Antibody Fv variants against a glutaredoxin-like protein from Auchenorrhyncha

Target sequence: MEEKPKGLPRLKLYTKDPCPLCDELKEQLAPYQDRLQIVPVDITAPENSQYRKLYRYEIPVVFLEDRFVCKHRLDVSALERRLSQLEALQ

Starting Fv, numbered sequentially along each chain: VH: QVQLVQSGAEVKKPGASVKVSCKASGYTSARSYDHWVRQAPGQRLEWMGDIEPYDGWVGYNQKFKGRVTITRDTSASTAYMELSSLRSEDTAVYYCARAHGSIILSWGQGTLVTVSS VL: DIVMTQSPLSLPVTPGEPASISCRSRQSLYNEVNEDSLAWYLQKPGQSPQLLIYKASNRFSGVPDRFSGSGSGTDFTLKISRVEAEDVGVYYCFQAVQPPLTFGGGTKLEIK

Here is the predicted structure of the unmutated complex.
């Protein structure tokens, strides 16, 4: 186990604009601001071309601490399960 | 159920352009991708590109970059594919197809484009 | 480009017997996000393609249960447990993991 600071778990959200599904998922994540560090990744940015190549049909895509959680729509059960596991380690 | 109806067969000379239309009848989803796929006689299906829902960004197959233009008129429920600088090897049946995410669910009837002198 | 290779190229089958078609990709099609975005299409004579299987093993709505897909990563199989006359046509595998999207070379299923 790491002795790192008690920072919030990092959630990567692969997204773009416009993207209505992405907007909906961002809204669903708003209540998690105190439990997650939400890191949006814009797949249309030039530095993210590898992610556009991989995820353009699948966005929004959610990873928590580099592990896949869900795509298209928020899977609350999967997120809570994974987040509770991480929180118990702290 | 959505049905995709394409414009009719075309005969073109080398160097010309062709624009194929694909009209969706019935239910239309704003979240659909419109793909274009061609099939030369006796050959495999070949993906040409697709247009994304909402922003209309087009993913082109680099093989056709510079010669193919894919567009959509959402108000008319119609997608278009234009291929320019036609060559004899562009003789093929051109299909439009509609996808939900990465899954192509339905195909148009195909449009034969013949390129000959 | 992800090259997709099918075998056999031609598959003559007696009605009522099983058929098996192989599709191999040069690169793995699996990742956690795309979940083996490998599809199987049937193009009957004179018709446009129609979806049979998506994401390697999921039967599309209305497709008879004699069709099944299996495999992961680089090796995929389409099986027909009992071939019927209406199954004649060319079968294509298709990857939608990354552009350019690519099809296999096709397997022509024929009735002996």
């Amino acid at each position: 186990m790491e002795e790192k600071p008690k920072g919030l778990p990092r959630l990567k959200l692969y997204t773009k604009d416009p993207c209505p599904l992405c907007d909906e998922l961002k809204e669903q994540l708003a209540p998690y601001q105190d439990r997650l560090q939400i890191v949006p990744v814009d797949i249309t940015a030039p530095e993210n071309s590898q992610y556009r190549k991989l995820y353009r049909y699948e966005i929004p895509v959610v990873f928590l601490e580099d592990r896949f959680v869900c795509k298209h729509r928020l899977d609350v059960s999967a997120l809570e399960r994974r987040l509770s596991q991480l929180e118990a380690l702290q | 159920q959505v049905q995709l109806v394409q414009s009719g067969a075309e005969v073109k000379k080398p160097g010309a352009s062709v624009k194929v239309s694909c009209k969706a009848s019935g239910y239309t989803s704003a979240r659909s991708y419109d793909h274009w796929v061609r099939q030369a006689p006796g050959q495999r299906l070949e993906w040409m590109g697709d247009i994304e829902p909402y922003d209309g960004w087009v993913g082109y197959n680099q093989k056709f970059k510079g010669r193919v233009t894919i567009t959509r008129d959402t108000s008319a429920s119609t997608a278009y594919m234009e291929l320019s600088s036609l060559r004899s090897e562009d003789t093929a049946v051109y299909y439009c197809a509609r996808a939900h995410g990465s899954i192509i669910l339905s195909w148009g009837q195909g449009t034969l484009v013949t390129v000959s002198s | 480009d992800i090259v997709m290779t099918q075998s056999p190229l031609s598959l003559p089958v007696t009605p009522g017997e099983p058929a098996s078609i192989s599709c191999r990709s040069r690169q793995s099609l699996y990742n956690e996000v795309n979940e083996d975005s490998l599809a199987w299409y049937l193009q009957k004579p004179g018709q446009s393609p129609q979806l049979l299987i998506y994401k390697a093993s999921n039967r599309f709505s209305g497709v008879p249960d004699r069709f099944s897909g299996s495999g992961s990563g680089t090796d995929f199989t389409l099986k027909i447990s009992r071939v019927e006359a209406e199954d004649v046509g060319v079968y294509y595998c298709f990857q939608a993991v990354q552009p350019p999207l690519t099809f296999g070379g096709g397997t022509k299923l024929e009735i002996k």

All structures and binding outcomes here were computed predictions, and none was measured in an assay.

1. Heavy R31W + light Q98K. Heavy R31 rested on target L21, near the similarly charged target R73, while light Q98 grazed target K53 and L54. With these changes, the target was predicted to find the Fv a looser partner, so the starting design remained the baseline. The tryptophan kept the L21 contact, but the lysine made no stable contact, perhaps repelled by K53.

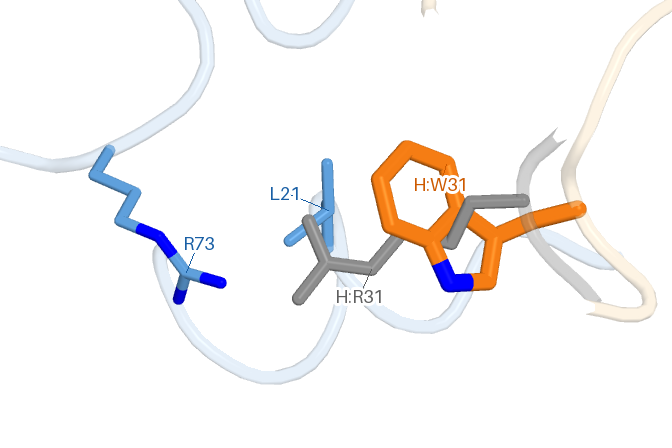
Heavy R31W near target L21 and R73, with the old side chain gray, the new one orange and target residues blue. Throughout, dashed lines are the polar contacts of just the one model drawn; the text follows the consensus of the predictions, so the two can differ.

2. Heavy A30I + heavy G101R. A30 had no consistent target contact, and G101 only brushed target Y57. Predicted binding improved, and this became the baseline. The arginine hydrogen-bonded to the target backbone at Y57 and I59, and both bonded to and lay against H72. Since I30 still made no lasting contact, the arginine's reach and hydrogen-bond donors were the likelier cause.

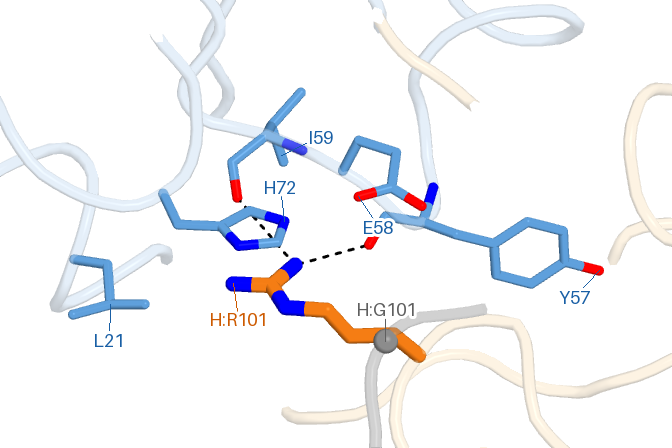
Heavy G101R with target L21, Y57, E58, I59 and H72.

3. Heavy Y33W + heavy D50N + heavy W57Y. Heavy Y33 hydrogen-bonded to the target R56 backbone and leaned on target Y57. Heavy D50 salt-bridged R56 and hydrogen-bonded to Y57, and heavy W57 lay against target R52 and R56. This variant was expected to bind far less avidly than the baseline and was dropped. Heavy W33 lost the backbone bond, N50 kept hydrogen bonds without the salt bridge, and the new tyrosine touched only R52. Each change probably loosened the hold on R56.

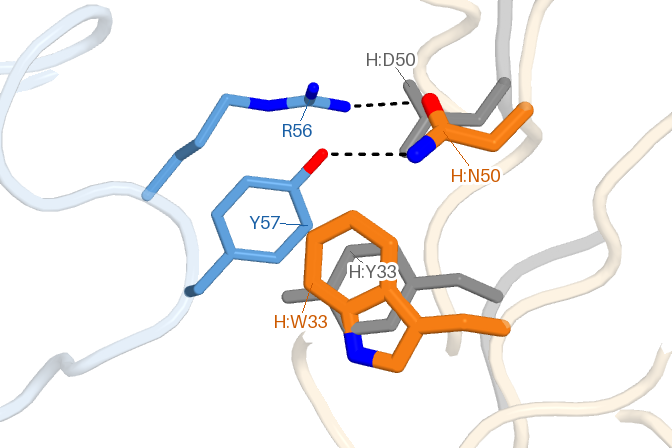
Heavy D50N + heavy Y33W with target R56 and Y57.

4. Heavy D50I + light K55W + light V97Q. Heavy D50 held target R56 and Y57, light K55 paired with target E58 while sitting near K71, and light V97 skimmed K53 and L54. Relative to the baseline, the modelled interaction was much weaker, and the changes were discarded. No reliable pose emerged, though removing charged partners from both chains was a plausible cause.

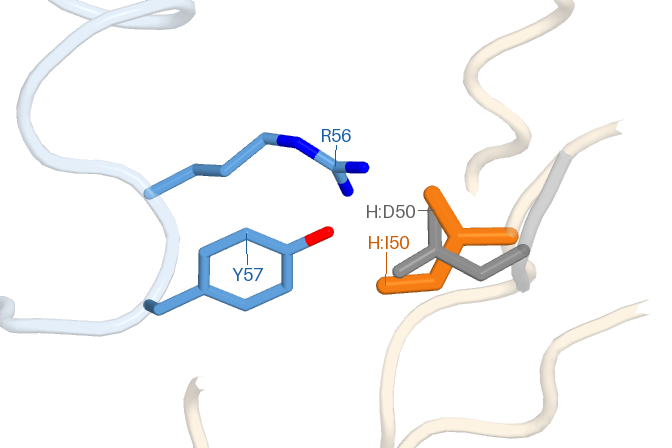
Heavy D50I, laid onto the earlier design's pose, with target R56 and Y57.

5. Heavy D50Y + heavy D55G. D50 paired with target R56, while D55 salt-bridged target K16 and touched P18. With both replaced, the Fv was predicted to bind far worse, and the baseline stood. The model could not place it with confidence. I suspected the loss of acids facing this basic patch.

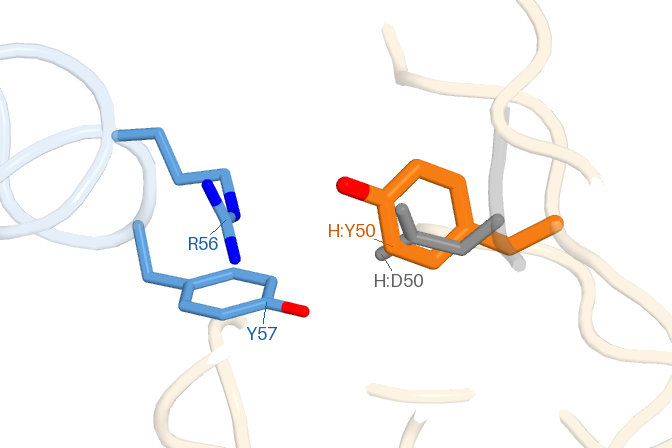
Heavy D50Y with target R56 and Y57.

6. Light E35F + light V97E. E35 formed a salt bridge with target K71, and V97 barely reached target K53 and L54. The model suggested that these changes hindered recognition, so neither was kept. F35 found no steady partner, and E97 stayed marginal. Light N34 also traded its hydrogen bond to the L54 backbone for contact with target E58. Polar interactions seemed to have been lost with little in return.

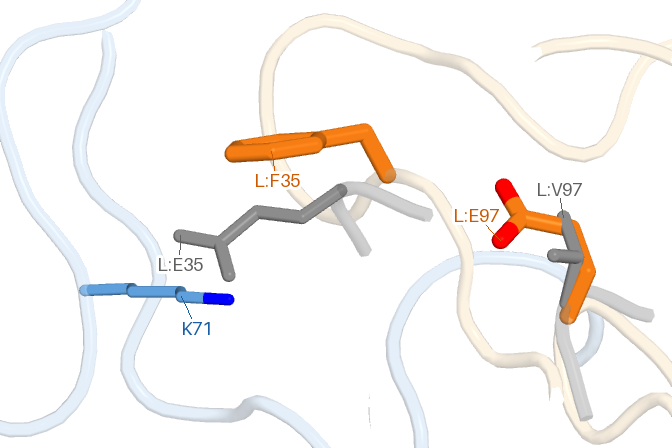
Light V97E + light E35F with target K71.

7. Light V97Y + light Q98L. V97 made only glancing contact with target K53 and L54, and Q98 with K53. Given this pair, the target was predicted to find the Fv a tighter partner, making it the new baseline. Y97 settled against L54, and L98 against both residues. These nonpolar surfaces probably suited the target's leucine and the hydrocarbon stem of its lysine.

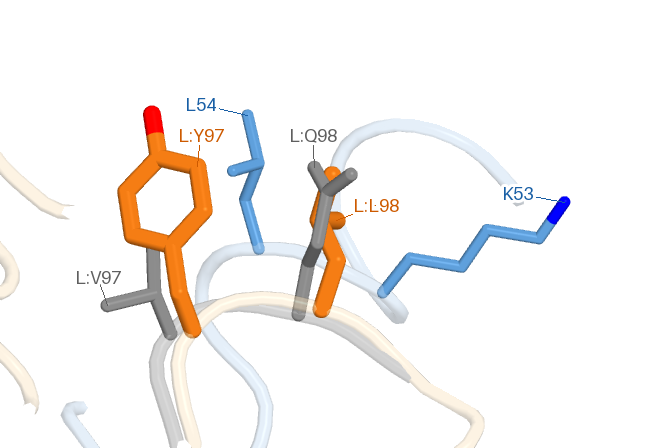
Light Q98L + light V97Y with target K53 and L54.

8. Heavy D50N + heavy E52D + heavy R101G. D50 held target R56 and Y57, E52 salt-bridged target K16, R52 and R56, and R101 bonded to target Y57, I59 and H72. Computed binding worsened sharply, and the baseline was retained. There was no trustworthy pose. Neutralizing one acid, shortening another and removing the arginine could each have contributed.

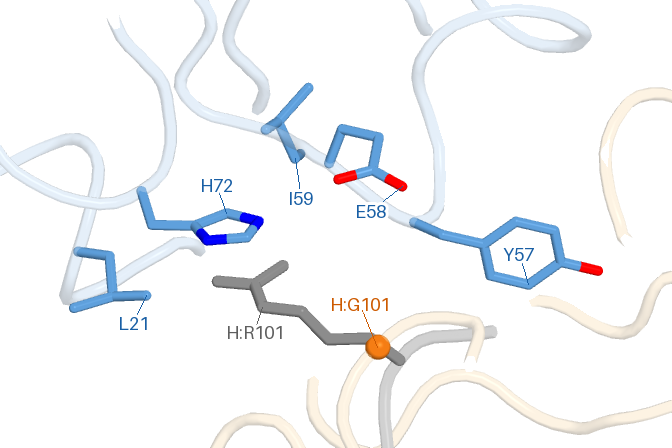
Heavy R101G with target L21, Y57, E58, I59 and H72.

9. Heavy D50K + light L98A. Heavy D50 paired with target R56, and light L98 covered target K53 and L54. The variant was expected to bind less avidly than the baseline and was set aside. It docked differently, with heavy K50 just reaching target E65 and D66, and light A98 grazing target K12 and Y51. A positive charge facing R56 may have disfavored the original pose.

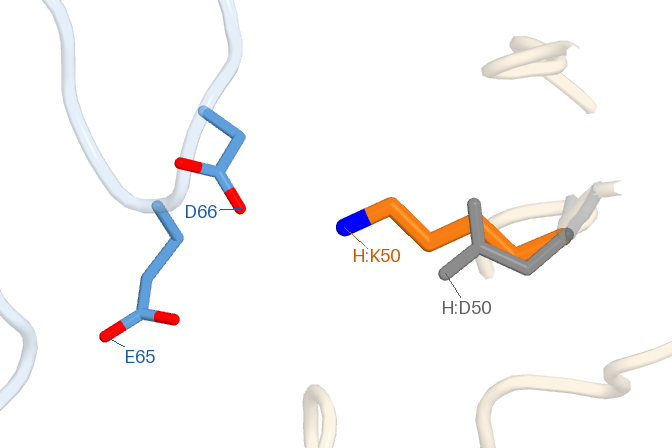
Heavy D50K with target E65 and D66, the old binder laid onto the new pose.

10. Heavy V58T + light E32P + light P99L. Heavy V58 had no regular contact, light E32 rested on target F68, and light P99 on target K53. Against the baseline, the predicted interaction was stronger, and all three were carried forward. T58 brushed target R56, and P32 stayed on F68. L99 contacted K53, R56 and Y57 and made a backbone-to-backbone hydrogen bond with K53. Unlike proline, leucine has a backbone NH to donate, which may have helped. Elsewhere, heavy I30 gained contact with target P20 and L21, and heavy H35 with Y57, while heavy E52 lost its salt bridges to R52 and R56.

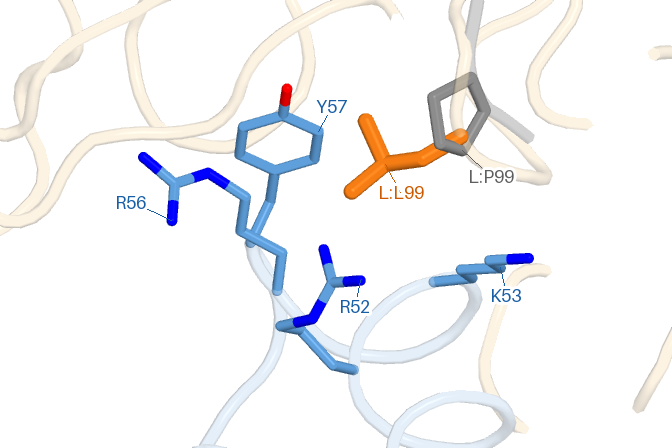
Light P99L with target R52, K53, R56 and Y57.

11. Light N31Y + light Y97L. N31 scarcely touched target L54, whereas Y97 sat against it. With these in place, predicted binding was far worse, so the baseline stayed. Both new side chains lay against L54, and the contacts did not explain the drop.

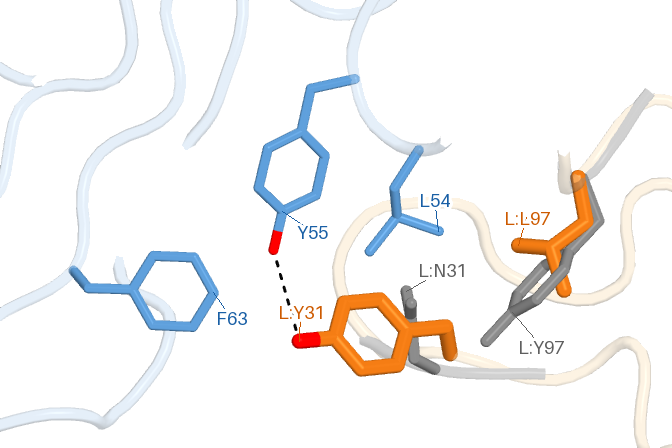
Light Y97L + light N31Y with target L54, Y55 and F63.

12. Light V33I + light L101F. V33 nestled among target Y55, E58, V61, F63 and F68, with a backbone hydrogen bond to K71, and L101 touched target Y57. The model suggested greatly hindered recognition, and both were rejected. I33 kept those contacts except V61, and F101 remained on Y57. Heavy R101 gained packing against Y57, but heavy Y33 lost its bond to target R56, and heavy I30 left P20 and L21. Extra bulk in snug sites may have nudged the Fv out of alignment.

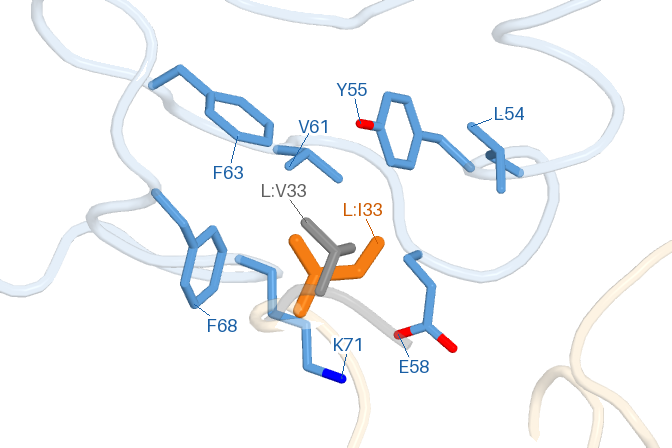
Light V33I with target L54, Y55, E58, V61, F63, F68 and K71.

13. Heavy D50L + heavy R101N + light N31G. Heavy D50 engaged target R56 and Y57, heavy R101 bonded to Y57, I59 and H72, and light N31 brushed L54. With this set, the target was predicted to find the Fv a much looser partner, leaving the baseline unchanged. The pose was uncertain. Leucine could not replace the salt bridge, and asparagine probably lacked the arginine's reach.

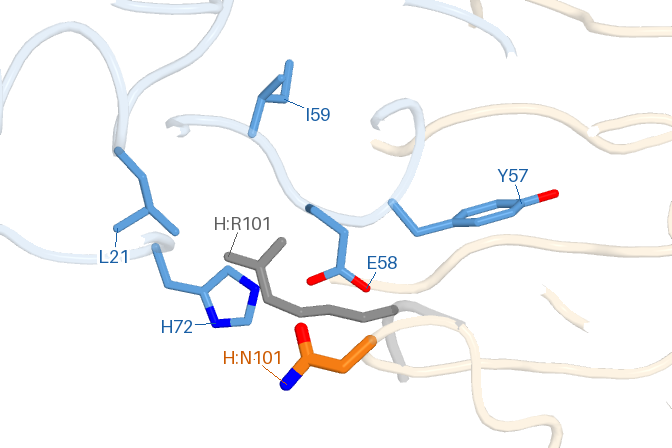
Heavy R101N, laid onto the earlier design's pose, with target L21, Y57, E58, I59 and H72.

14. Heavy I30E + heavy Y33E. I30 lay on target P20 and L21, while Y33 contacted target R56 and Y57 and bonded to the R56 backbone. Modelled binding fell steeply, and the variant was abandoned. In a shifted pose, E30 had no stable contact, and E33 took over heavy D50's bonds to R56 and Y57. D50 turned to target K53, and heavy E52 paired with R52 and K53. The new salt bridges apparently could not make up for the lost packing.

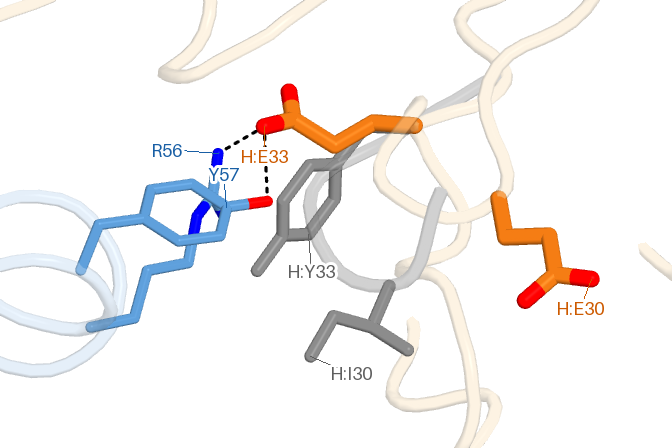
Heavy Y33E + heavy I30E with target R56 and Y57, the old binder laid onto the new pose.

15. Heavy D50Y + light Y97L. Heavy D50 held target R56 and Y57, and light Y97 covered target L54. This Fv was expected to bind far less avidly than the baseline and was not kept. Y50 hydrogen-bonded to R56 and touched Y57 but offered no charge, while L97 only grazed K53. Heavy I30 and H35 lost packing contacts. Salt bridges gained from heavy E52 to target R52 and light E35 to target K71 seemed too little compensation.

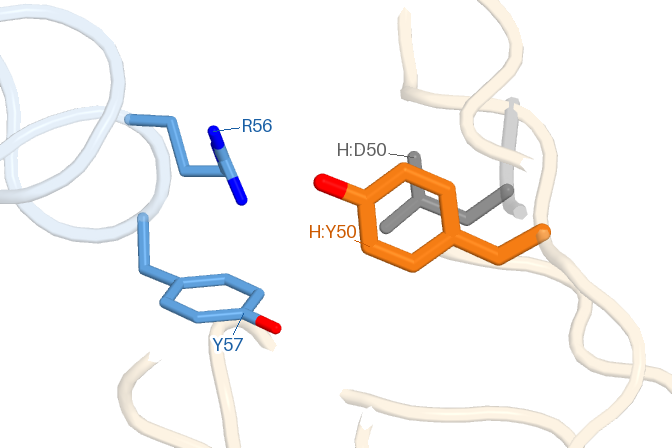
Heavy D50Y with target R56 and Y57.

The best design was variant 10, combining heavy A30I + V58T + G101R with light E32P + V97Y + Q98L + P99L. It had a confidently modelled interface and was predicted to bind far better than the start.

Final sequence: VH: QVQLVQSGAEVKKPGASVKVSCKASGYTSIRSYDHWVRQAPGQRLEWMGDIEPYDGWTGYNQKFKGRVTITRDTSASTAYMELSSLRSEDTAVYYCARAHRSIILSWGQGTLVTVSS VL: DIVMTQSPLSLPVTPGEPASISCRSRQSLYNPVNEDSLAWYLQKPGQSPQLLIYKASNRFSGVPDRFSGSGSGTDFTLKISRVEAEDVGVYYCFQAYLLPLTFGGGTKLEIK

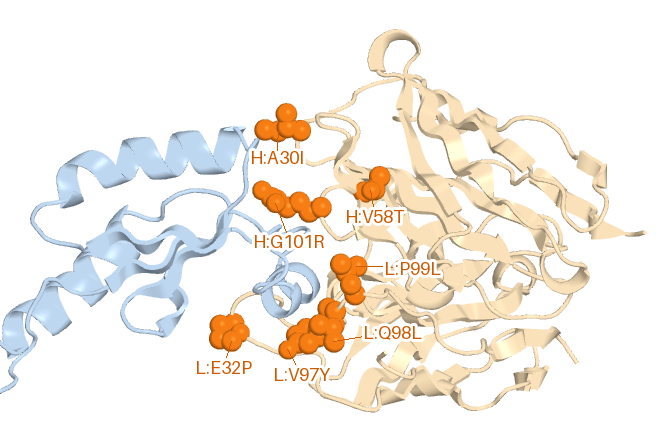
The final complex, with the target pale blue, the binder pale orange and side chains differing from the start as orange spheres.

Overall, the predictions favored an interface centered on target R56 and Y57, held by an aspartate at heavy 50, aromatics at heavy 33 and 57, and an arginine at heavy 101 reaching the nearby target backbone and H72. Acids at heavy 52 and 55 served target K16. Nonpolar packing suited the other patches: heavy I30 on target P20 and L21, light Y97, L98 and L99 along target K53 to Y57, and a compact light V33 among target Y55, V61, F63 and F68.

The predictions argued most consistently against replacing heavy D50. They also disfavored variants that removed heavy R101 or light Y97, enlarged light V33 and L101, or traded packing for extra charge. Every variant combined changes, so these preferences were inferred rather than isolated.